# Minibinder mutations against a Bacteroidota cupin

The target was a cupin type-1 domain-containing protein from Bacteroidota.

Target sequence: MNATFEIYNLSDDGKIPNSKYPVIVYHRVFSLEGNQAADFLENRFAENGWSNAFRWRVYDYHHYHTNTHEVLGVYAGNAILQIGGPEGEKLEAQIGDVIVLPAGTGHISLSHSSDFAVVGAYPNAAEPDLIRIDDQRPEGVRETVDAVPVPDLDPIFADHASGVVQSWNERTGR

Starting binder sequence: DWREILDEIAPKAYRAGRKAQRRLEIDDDSYPVPVAGREFRFTRDNAEEAMAELMEFLDELAALLQ

Predicted starting complex, target first:
Amino acid sequence: MNATFEIYNLSDDGKIPNSKYPVIVYHRVFSLEGNQAADFLENRFAENGWSNAFRWRVYDYHHYHTNTHEVLGVYAGNAILQIGGPEGEKLEAQIGDVIVLPAGTGHISLSHSSDFAVVGAYPNAAEPDLIRIDDQRPEGVRETVDAVPVPDLDPIFADHASGVVQSWNERTGR
Amino acid sequence: DWREILDEIAPKAYRAGRKAQRRLEIDDDSYPVPVAGREFRFTRDNAEEAMAELMEFLDELAALLQ
């Protein structure tokens, strides 16, 4: 299978901070599904420094994490996700997709199949916080989000001279 | 909100189960993982099954809240 790659630049909309770093979506990263795919994703993410993993869903309310980046790998079912806030981009998520969400990026599951499931993981085993769109926007959240370090390695492609991590490093000084 | 509670519990329960599985690679002890009033006891012999039962329980709870 041939993987493909998309970038989404999402601006702070006043409610959702989003990030100076782009969201990166890889499609068709693997042909496995179910528990075999989830095992692959957990192991691959952990090898690249993205750990403290979970297997669950994407929540059906708009939310973001201020203190860490997040990677999601779809191992079952499908969903329509929205990233970047209520005016943000809608994504068709399916098995084989890997979505890299910078800290501050709003995301929600708008609809999903009954078996939709993702592996999620975080750089350096971070414990994510949870801020919902209906919560009061935290004071200083822009600075908090912008201060989250760029990871050493891409969650899938490891080699930071290529892929997602290179794109974020180009924006670190901004 | 009960959905918000489940969303907070489920990832944490998964992590607790995975932690128990990792510890059982080293020792032959018993690790309880409490989830929403139920307990999933991990041992070396049942670690994979206990994890599967834990996740099935979380899915059942999610279905009840739809």
């Amino acid at each position: 299978m041939n993987a493909t790659f998309e970038i989404y630049n999402l601006s702070d909309d006043g409610k959702i901070p989003n990030s100076k770093y782009p969201v990166i979506v890889y499609h068709r990263v693997f042909s496995l599904e179910g528990n075999q795919a989830a095992d692959f994703l957990e192991n691959r993410f952990a090898e690249n420094g993205w750990s403290n993993a979970f297997r669950w869903r994407v929540y059906d309310y708009h939310h973001y994490h201020t203190n860490t980046h997040e990677v999601l790998g779809v191992y079952a079912g499908n969903a329509i996700l929205q990233i970047g806030g209520p005016e943000g981009e809608k994504l068709e998520a399916q098995i084989g997709d890997v979505i890299v969400l910078p800290a501050g990026t709003g995301h929600i599951s708008l609809s999903h199949s009954s078996d939709f499931a993702v592996v999620g993981a975080y750089p350096n085993a971070a414990e994510p916080d949870l801020i919902r769109i209906d919560d009061q926007r935290p004071e200083g959240v822009r600075e908090t989000v912008d201060a989250v370090p760029v990871p050493d390695l891409d969650p899938i492609f490891a080699d930071h001279a290529s892929g997602v991590v290179q794109s974020w490093n180009e924006r670190t000084g901004r | 909100d009960w959905r918000e509670i489940l969303d907070e519990i489920a990832p944490k329960a998964y992590r607790a189960g995975r932690k128990a599985q990792r510890r059982l690679e080293i020792d032959d002890d018993s690790y309880p993982v409490p989830v929403a009033g139920r307990e999933f006891r991990f041992t070396r012999d049942n670690a994979e099954e206990a994890m599967a039962e834990l996740m099935e329980f979380l899915d059942e709870l999610a279905a009840l809240l739809q």

All structures and binding outcomes here were predicted by computer, and none was measured in an experiment.

## Trial 1: Arg15 to Glu, Leu58 to Thr, Asp59 to Asn, Gln66 to Ala

This variant was predicted to bind far worse than the starting design and had no reliable placement on the target. In the binder's first helix, Arg15 had hydrogen-bonded to target Asn52 and formed a salt bridge with target Glu127, which a glutamate would probably repel. In the second helix, Leu58 had packed against target Trp56 and Asp59 had paired with target Arg57, a residue that Gln66 only grazed. No single mutation could be blamed.

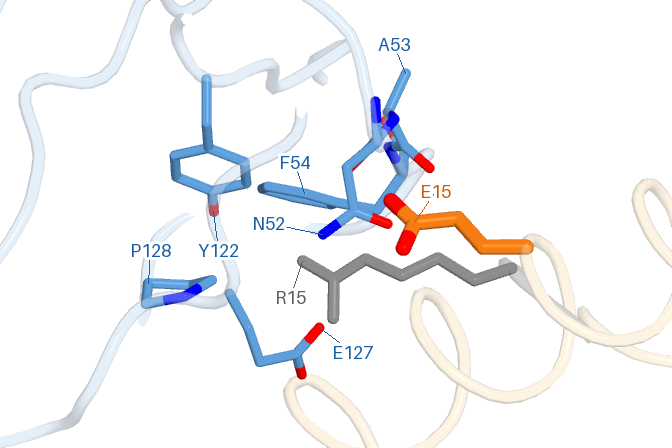
Arg15 to Glu near target Asn52 and Glu127, overlaid on the earlier pose, with the old side chain gray, the new one orange and target residues blue. Only one of the repeated predictions is pictured each time, with dashes for its possible hydrogen bonds; the text goes by what most predictions agree on, which may be fewer bonds.

## Trial 2: Glu4 to Asp, Ala10 to Asp, Tyr14 to Trp, Arg15 to Phe

Predicted binding was far worse, with no dependable pose. Binder Glu4 had reached target Tyr61 and Arg132, and Ala10 had rested on target Trp56. Tyr14 had hydrogen-bonded to target Glu42 and Arg55 while packing against them, Ala53 and Phe54. Placing a charge against Trp56, enlarging the ring at 14 or losing Arg15's salt bridge could each have hurt.

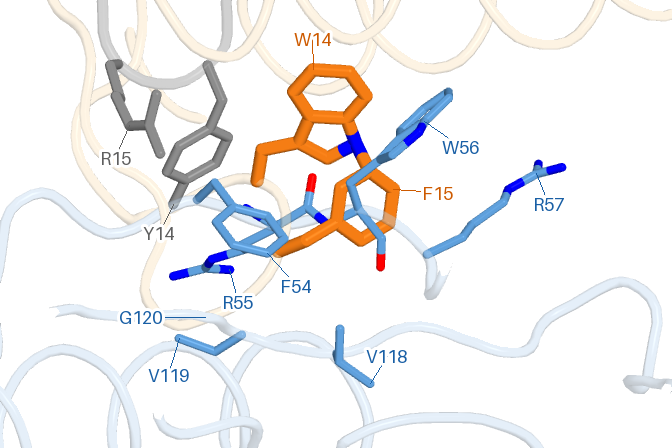
Arg15 to Phe and Tyr14 to Trp, overlaid on the earlier pose near target Phe54, Arg55 and Trp56.

## Trial 3: Pro11 to Tyr

This mutation alone was predicted to make binding far worse. Binder Pro11, in the first helix, had nestled against target Phe54 and Trp56, whereas the variant could not be placed with confidence. A broad, rigid ring may not have fitted beside those aromatic residues.

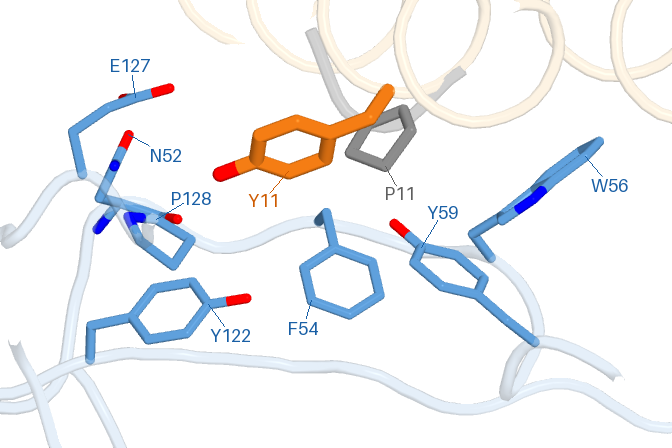
Pro11 to Tyr, overlaid on the earlier pose near target Phe54, Trp56 and Tyr59.

## Trial 4: Pro11 to Gly, Leu58 to Asn, Ala62 to Asp

The variant was predicted to bind far worse, and its position on the target was uncertain. All the replaced binder residues had packed against target Trp56. Glycine offered no side chain, while asparagine and aspartate were polar, so together they probably stripped the ring of nonpolar cover.

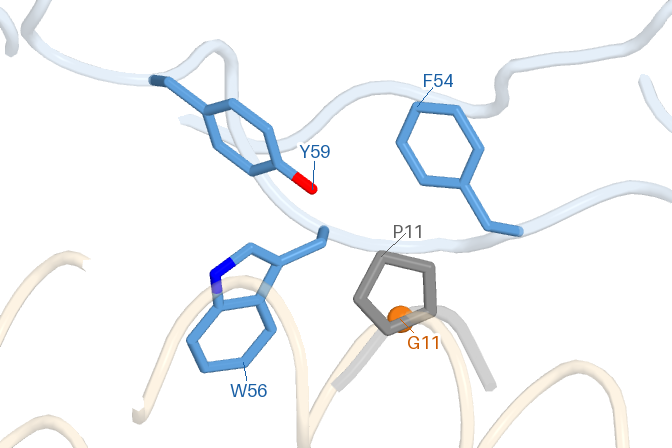
Pro11 to Gly beside target Phe54, Trp56 and Tyr59.

## Trial 5: Leu6 to Ala, Asp7 to Gln, Arg18 to Glu, Leu58 to Phe

These mutations gave far worse predicted binding and no trustworthy pose. Binder Leu6 and Leu58 had lain against target Trp56, and Asp7 had hydrogen-bonded to it and made a backbone hydrogen bond with target Tyr59. Arg18 had formed a salt bridge with target Glu42. Charge reversal at 18 and disruption around Trp56 were both plausible causes.

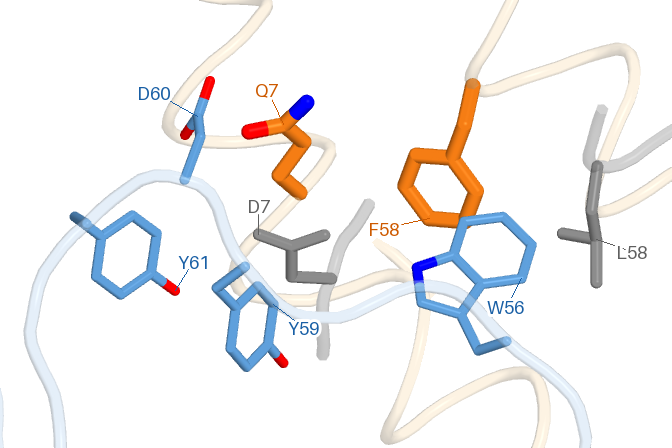
Asp7 to Gln and Leu58 to Phe near target Trp56, Tyr59 and Asp60.

## Trial 6: Leu6 to Phe

The variant was predicted to bind about as well as the starting design, which remained the best design so far. Phenylalanine only brushed target Trp56, where leucine had packed. Binder Pro11 gained contact with target Tyr59, while Arg15 lost its hydrogen bond to the backbone of target Asn52. Close packing from position 6 seemed dispensable.

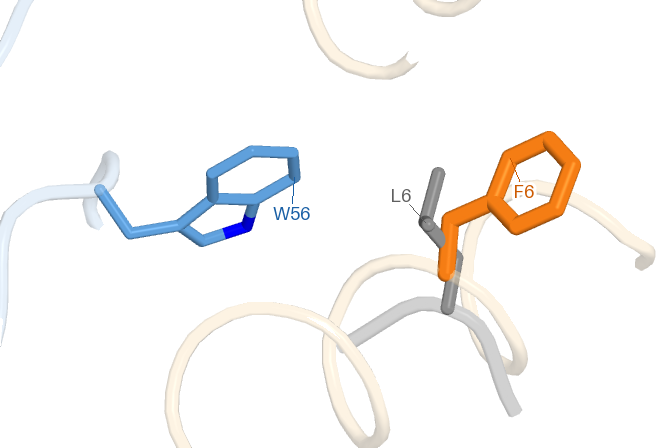
Leu6 to Phe beside target Trp56.

## Trial 7: Arg3 to Met

With this mutation the binder was predicted to bind far better, and it became the best design so far. Arg3, near the start of the first helix, had formed a salt bridge with target Asp60, whereas methionine made only glancing contact with target Arg57. These contacts did not explain the gain, although removing a positive charge near Arg57 may have helped.

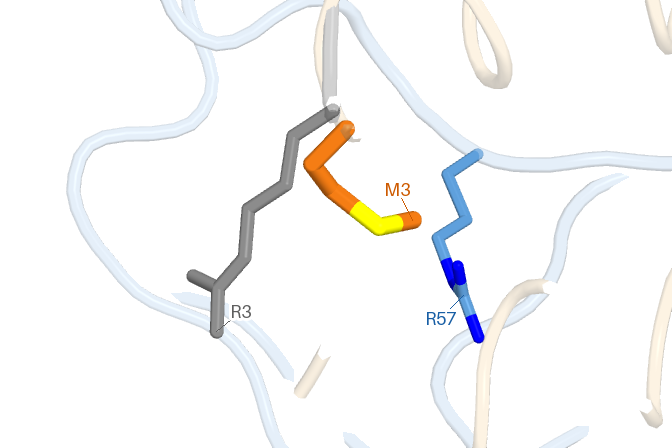
Arg3 to Met near target Arg57, with the old binder overlaid on the new pose.

## Trial 8: Glu8 to Pro

Proline here was predicted to bind worse and was not kept. In the best design so far, Glu8 packed against target Tyr59 and hydrogen-bonded to target Tyr61. Proline only skimmed those residues and target Leu130. It could not supply the hydrogen bond and may also have strained the first helix.

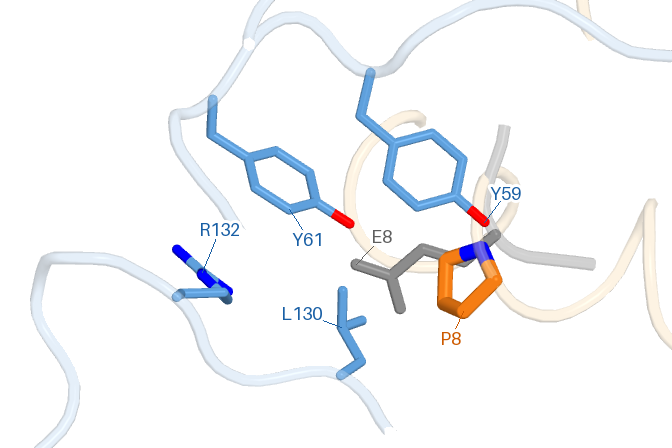
Glu8 to Pro near target Tyr59, Tyr61 and Leu130.

## Trial 9: Leu6 to Ile

Predicted binding was essentially unchanged, so leucine stayed. Like phenylalanine, isoleucine made only slight contact with target Trp56, again suggesting that binder position 6 tolerated different hydrophobic shapes.

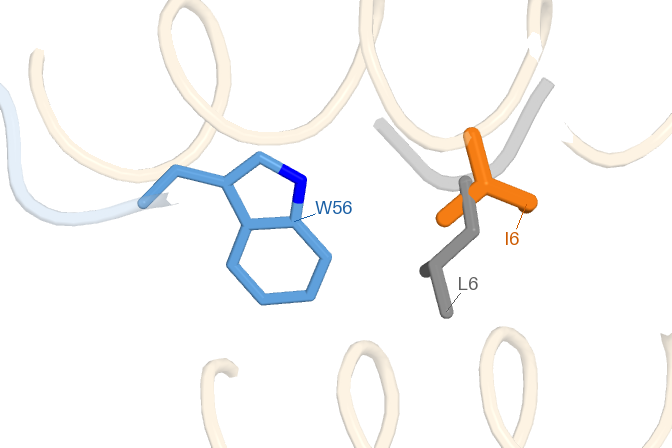
Leu6 to Ile beside target Trp56.

## Trial 10: Ile9 to Thr, Pro11 to Arg, Asp45 to Glu

This combination was predicted to bind better and was carried forward. Binder Arg11 kept proline's contact with target Phe54 and exchanged packing on Trp56 for Tyr59. It also hydrogen-bonded to the backbone of target Arg57 and formed a salt bridge with target Glu70, while Leu6 stopped packing on Trp56.

A flexible side chain may have reached polar partners where tyrosine could not fit. Helix position 9 and loop position 45 had no stable target contact before or after, but their contributions could not be excluded.

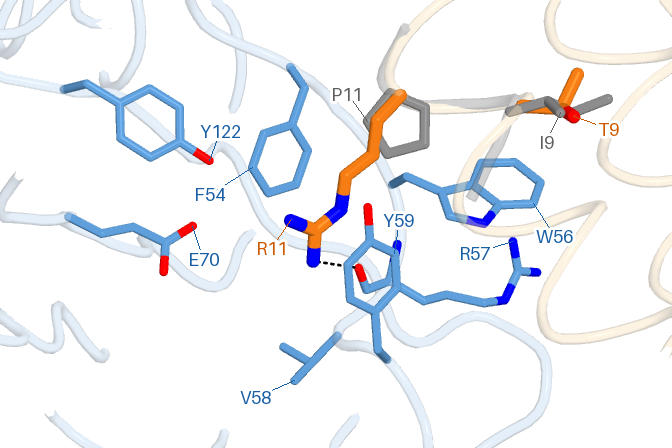
Pro11 to Arg and Ile9 to Thr, with target Phe54, Arg57, Tyr59 and Glu70.

## Trial 11: Asp7 to Val, Ala10 to Asp, Arg15 to Met, Asp59 to Trp

The variant was predicted to bind far worse than the best design so far and lacked a credible pose. Valine could not reproduce binder Asp7's side-chain hydrogen bonding to target Trp56, nor methionine Arg15's salt bridge to target Glu127. Aspartate at 10 again put a charge where alanine had met Trp56. Binder Asp59 had by then only grazed target Trp56 and Arg57, and tryptophan's own effect there was unknown.

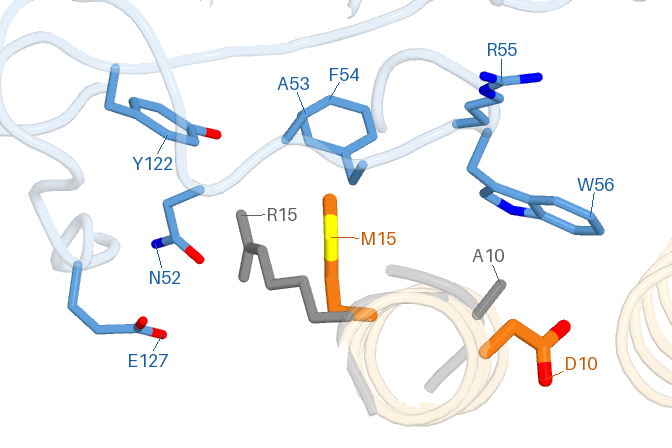
Arg15 to Met and Ala10 to Asp, overlaid on the earlier pose near target Phe54, Trp56 and Glu127.

## Trial 12: Asp59 to Arg

This charge reversal in the second helix was predicted to bind better and was kept. Binder Arg59 packed against target Trp56, which aspartate had hardly reached, and binder Asp7 gained packing and a salt bridge with target Arg57. Arginine's long chain and flat, charged tip generally suit aromatic rings. Removing the aspartate may also have freed Arg57 to pair with Asp7.

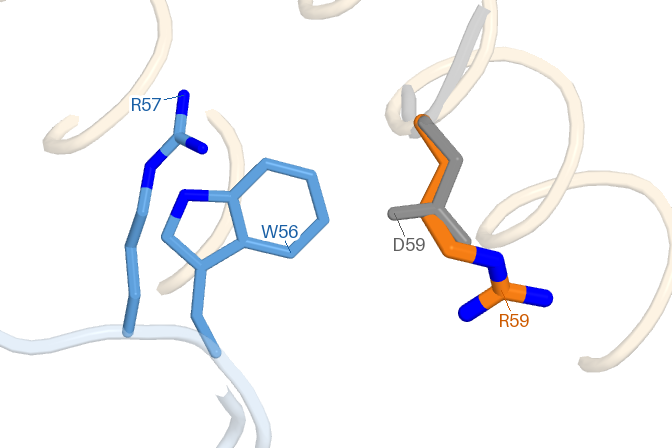
Asp59 to Arg beside target Trp56 and Arg57.

## Trial 13: Ala10 to Leu, Arg11 to Ile, Tyr14 to Arg

Binding was predicted to be far worse, and no convincing pose emerged. Leucine may have crowded target Trp56, and isoleucine could not replace binder Arg11's hydrogen bond to the backbone of target Arg57. Arginine at 14 removed the aromatic ring and put a positive charge near target Arg55. Their separate effects were unresolved.

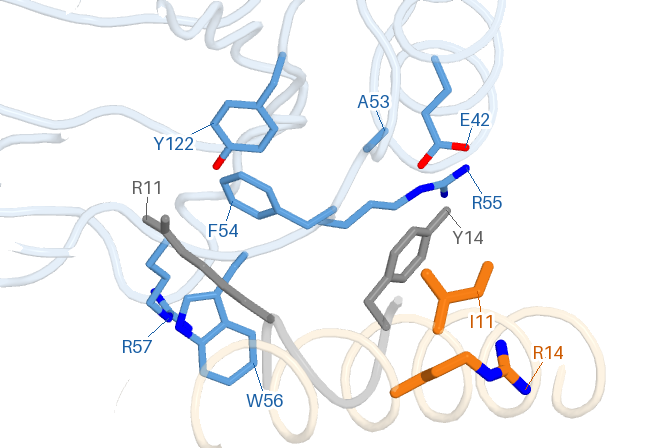
Tyr14 to Arg and Arg11 to Ile near target Glu42, Phe54, Arg55 and Arg57.

## Trial 14: Tyr14 to Gly

The glycine variant was predicted to bind far worse and could not be reliably positioned. It lacked the side chain that had packed against target Glu42, Ala53, Phe54 and Arg55 and hydrogen-bonded to Glu42 and Arg55. Glycine may also have loosened the helix.

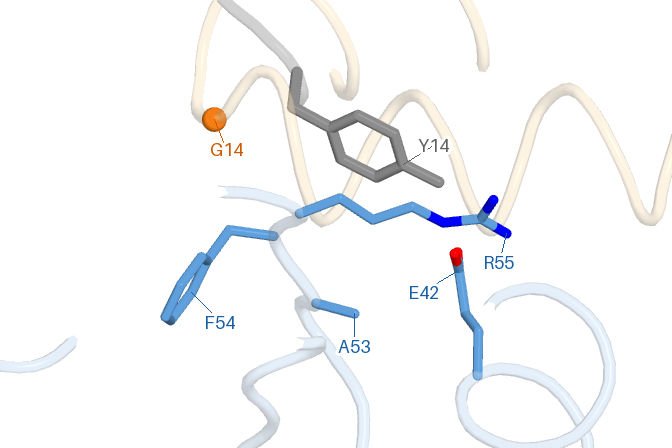
Tyr14 to Gly, overlaid on the earlier pose beside target Glu42, Ala53, Phe54 and Arg55.

## Trial 15: Tyr14 to His

Histidine was also predicted to bind far worse. It still packed against target Phe54 and Arg55, but lost tyrosine's hydrogen bonds and its packing on Glu42 and Ala53. Binder Arg11 gained packing on target Trp56, and Arg15 gained packing on target Asn52 and Phe54 while losing its hydrogen bond to the Asn52 backbone. A smaller ring apparently could not replace tyrosine's reach and hydroxyl.

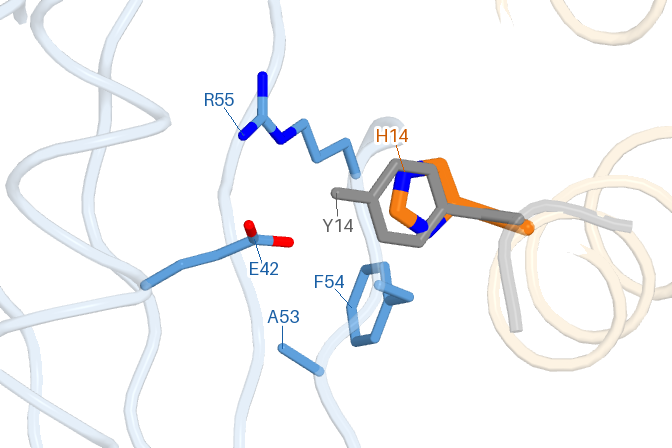
Tyr14 to His beside target Glu42, Ala53, Phe54 and Arg55.

## Trial 16: Trp2 to Ala, Arg11 to Gln, Arg18 to Tyr, Asp29 to Gly

This variant was predicted to bind better and replaced the best design so far. Binder Gln11 retained arginine's packing on target Phe54 and Tyr59 and its hydrogen bond to the Arg57 backbone, adding packing on Trp56 and a hydrogen bond to Tyr59. Tyr18 traded the salt bridge with target Glu42 for packing across Glu42, Ser51, Asn52 and Ala53.

Binder Glu8 gained contact with target Leu130, and Arg15 shifted as in trial 15. Positions 2 and 29 made no lasting target contact. The closer fit at 11 and 18 was a plausible explanation, though neither mutation was tested alone.

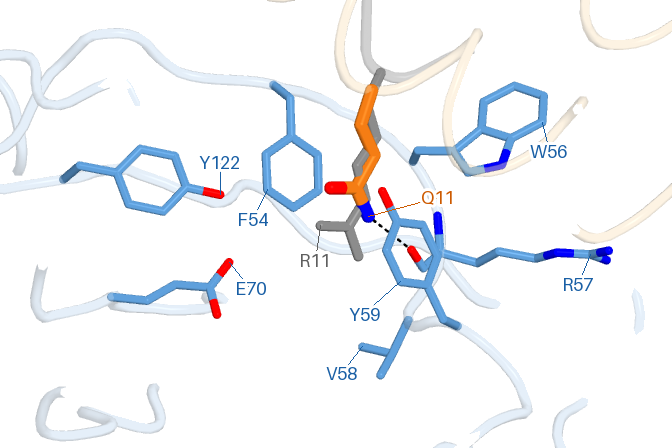
Arg11 to Gln among target Phe54, Trp56, Arg57 and Tyr59.

## Final design

The trial 16 variant was the best overall, with a confidently modelled interface and far better predicted binding than the start. It carried Ala2, Met3, Thr9, Gln11, Tyr18, Gly29, Glu45 and Arg59.

Final binder sequence: DAMEILDETAQKAYRAGYKAQRRLEIDDGSYPVPVAGREFRFTRENAEEAMAELMEFLRELAALLQ

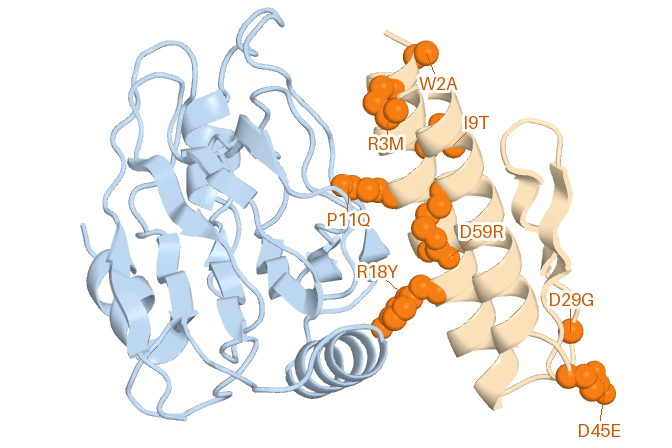
The final complex, with the target pale blue, the binder pale orange and side chains that differ from the start as orange spheres.

## What the predictions favored

The predictions favored a binder that surrounded target Trp56. Asp7 hydrogen-bonded to it and paired with target Arg57, while small Ala10 and second-helix Met55, Leu58, Arg59 and Ala62 packed against it. Arginine was preferred to aspartate at 59, and position 6 accepted several hydrophobic residues.

Along the first helix, position 14 favored tyrosine, for a ring against target Phe54 and hydrogen bonds to Glu42 and Arg55. Position 11 appeared to suit a flexible polar side chain able to pack among the aromatics and reach the target backbone. Glu8 engaged target Tyr59 and Tyr61, Glu4 paired with target Arg132, Arg15 and Lys19 paired with target Glu127, and Tyr18 covered target Ser51 to Ala53. Methionine was strongly favored over arginine at 3, despite the lost salt bridge.

The clearest things to avoid were proline at 8, tyrosine at 11, and glycine or histidine at 14. Acidic residues at 10, 15, 18 or 62 also looked unfavorable, though they were tested only alongside other mutations.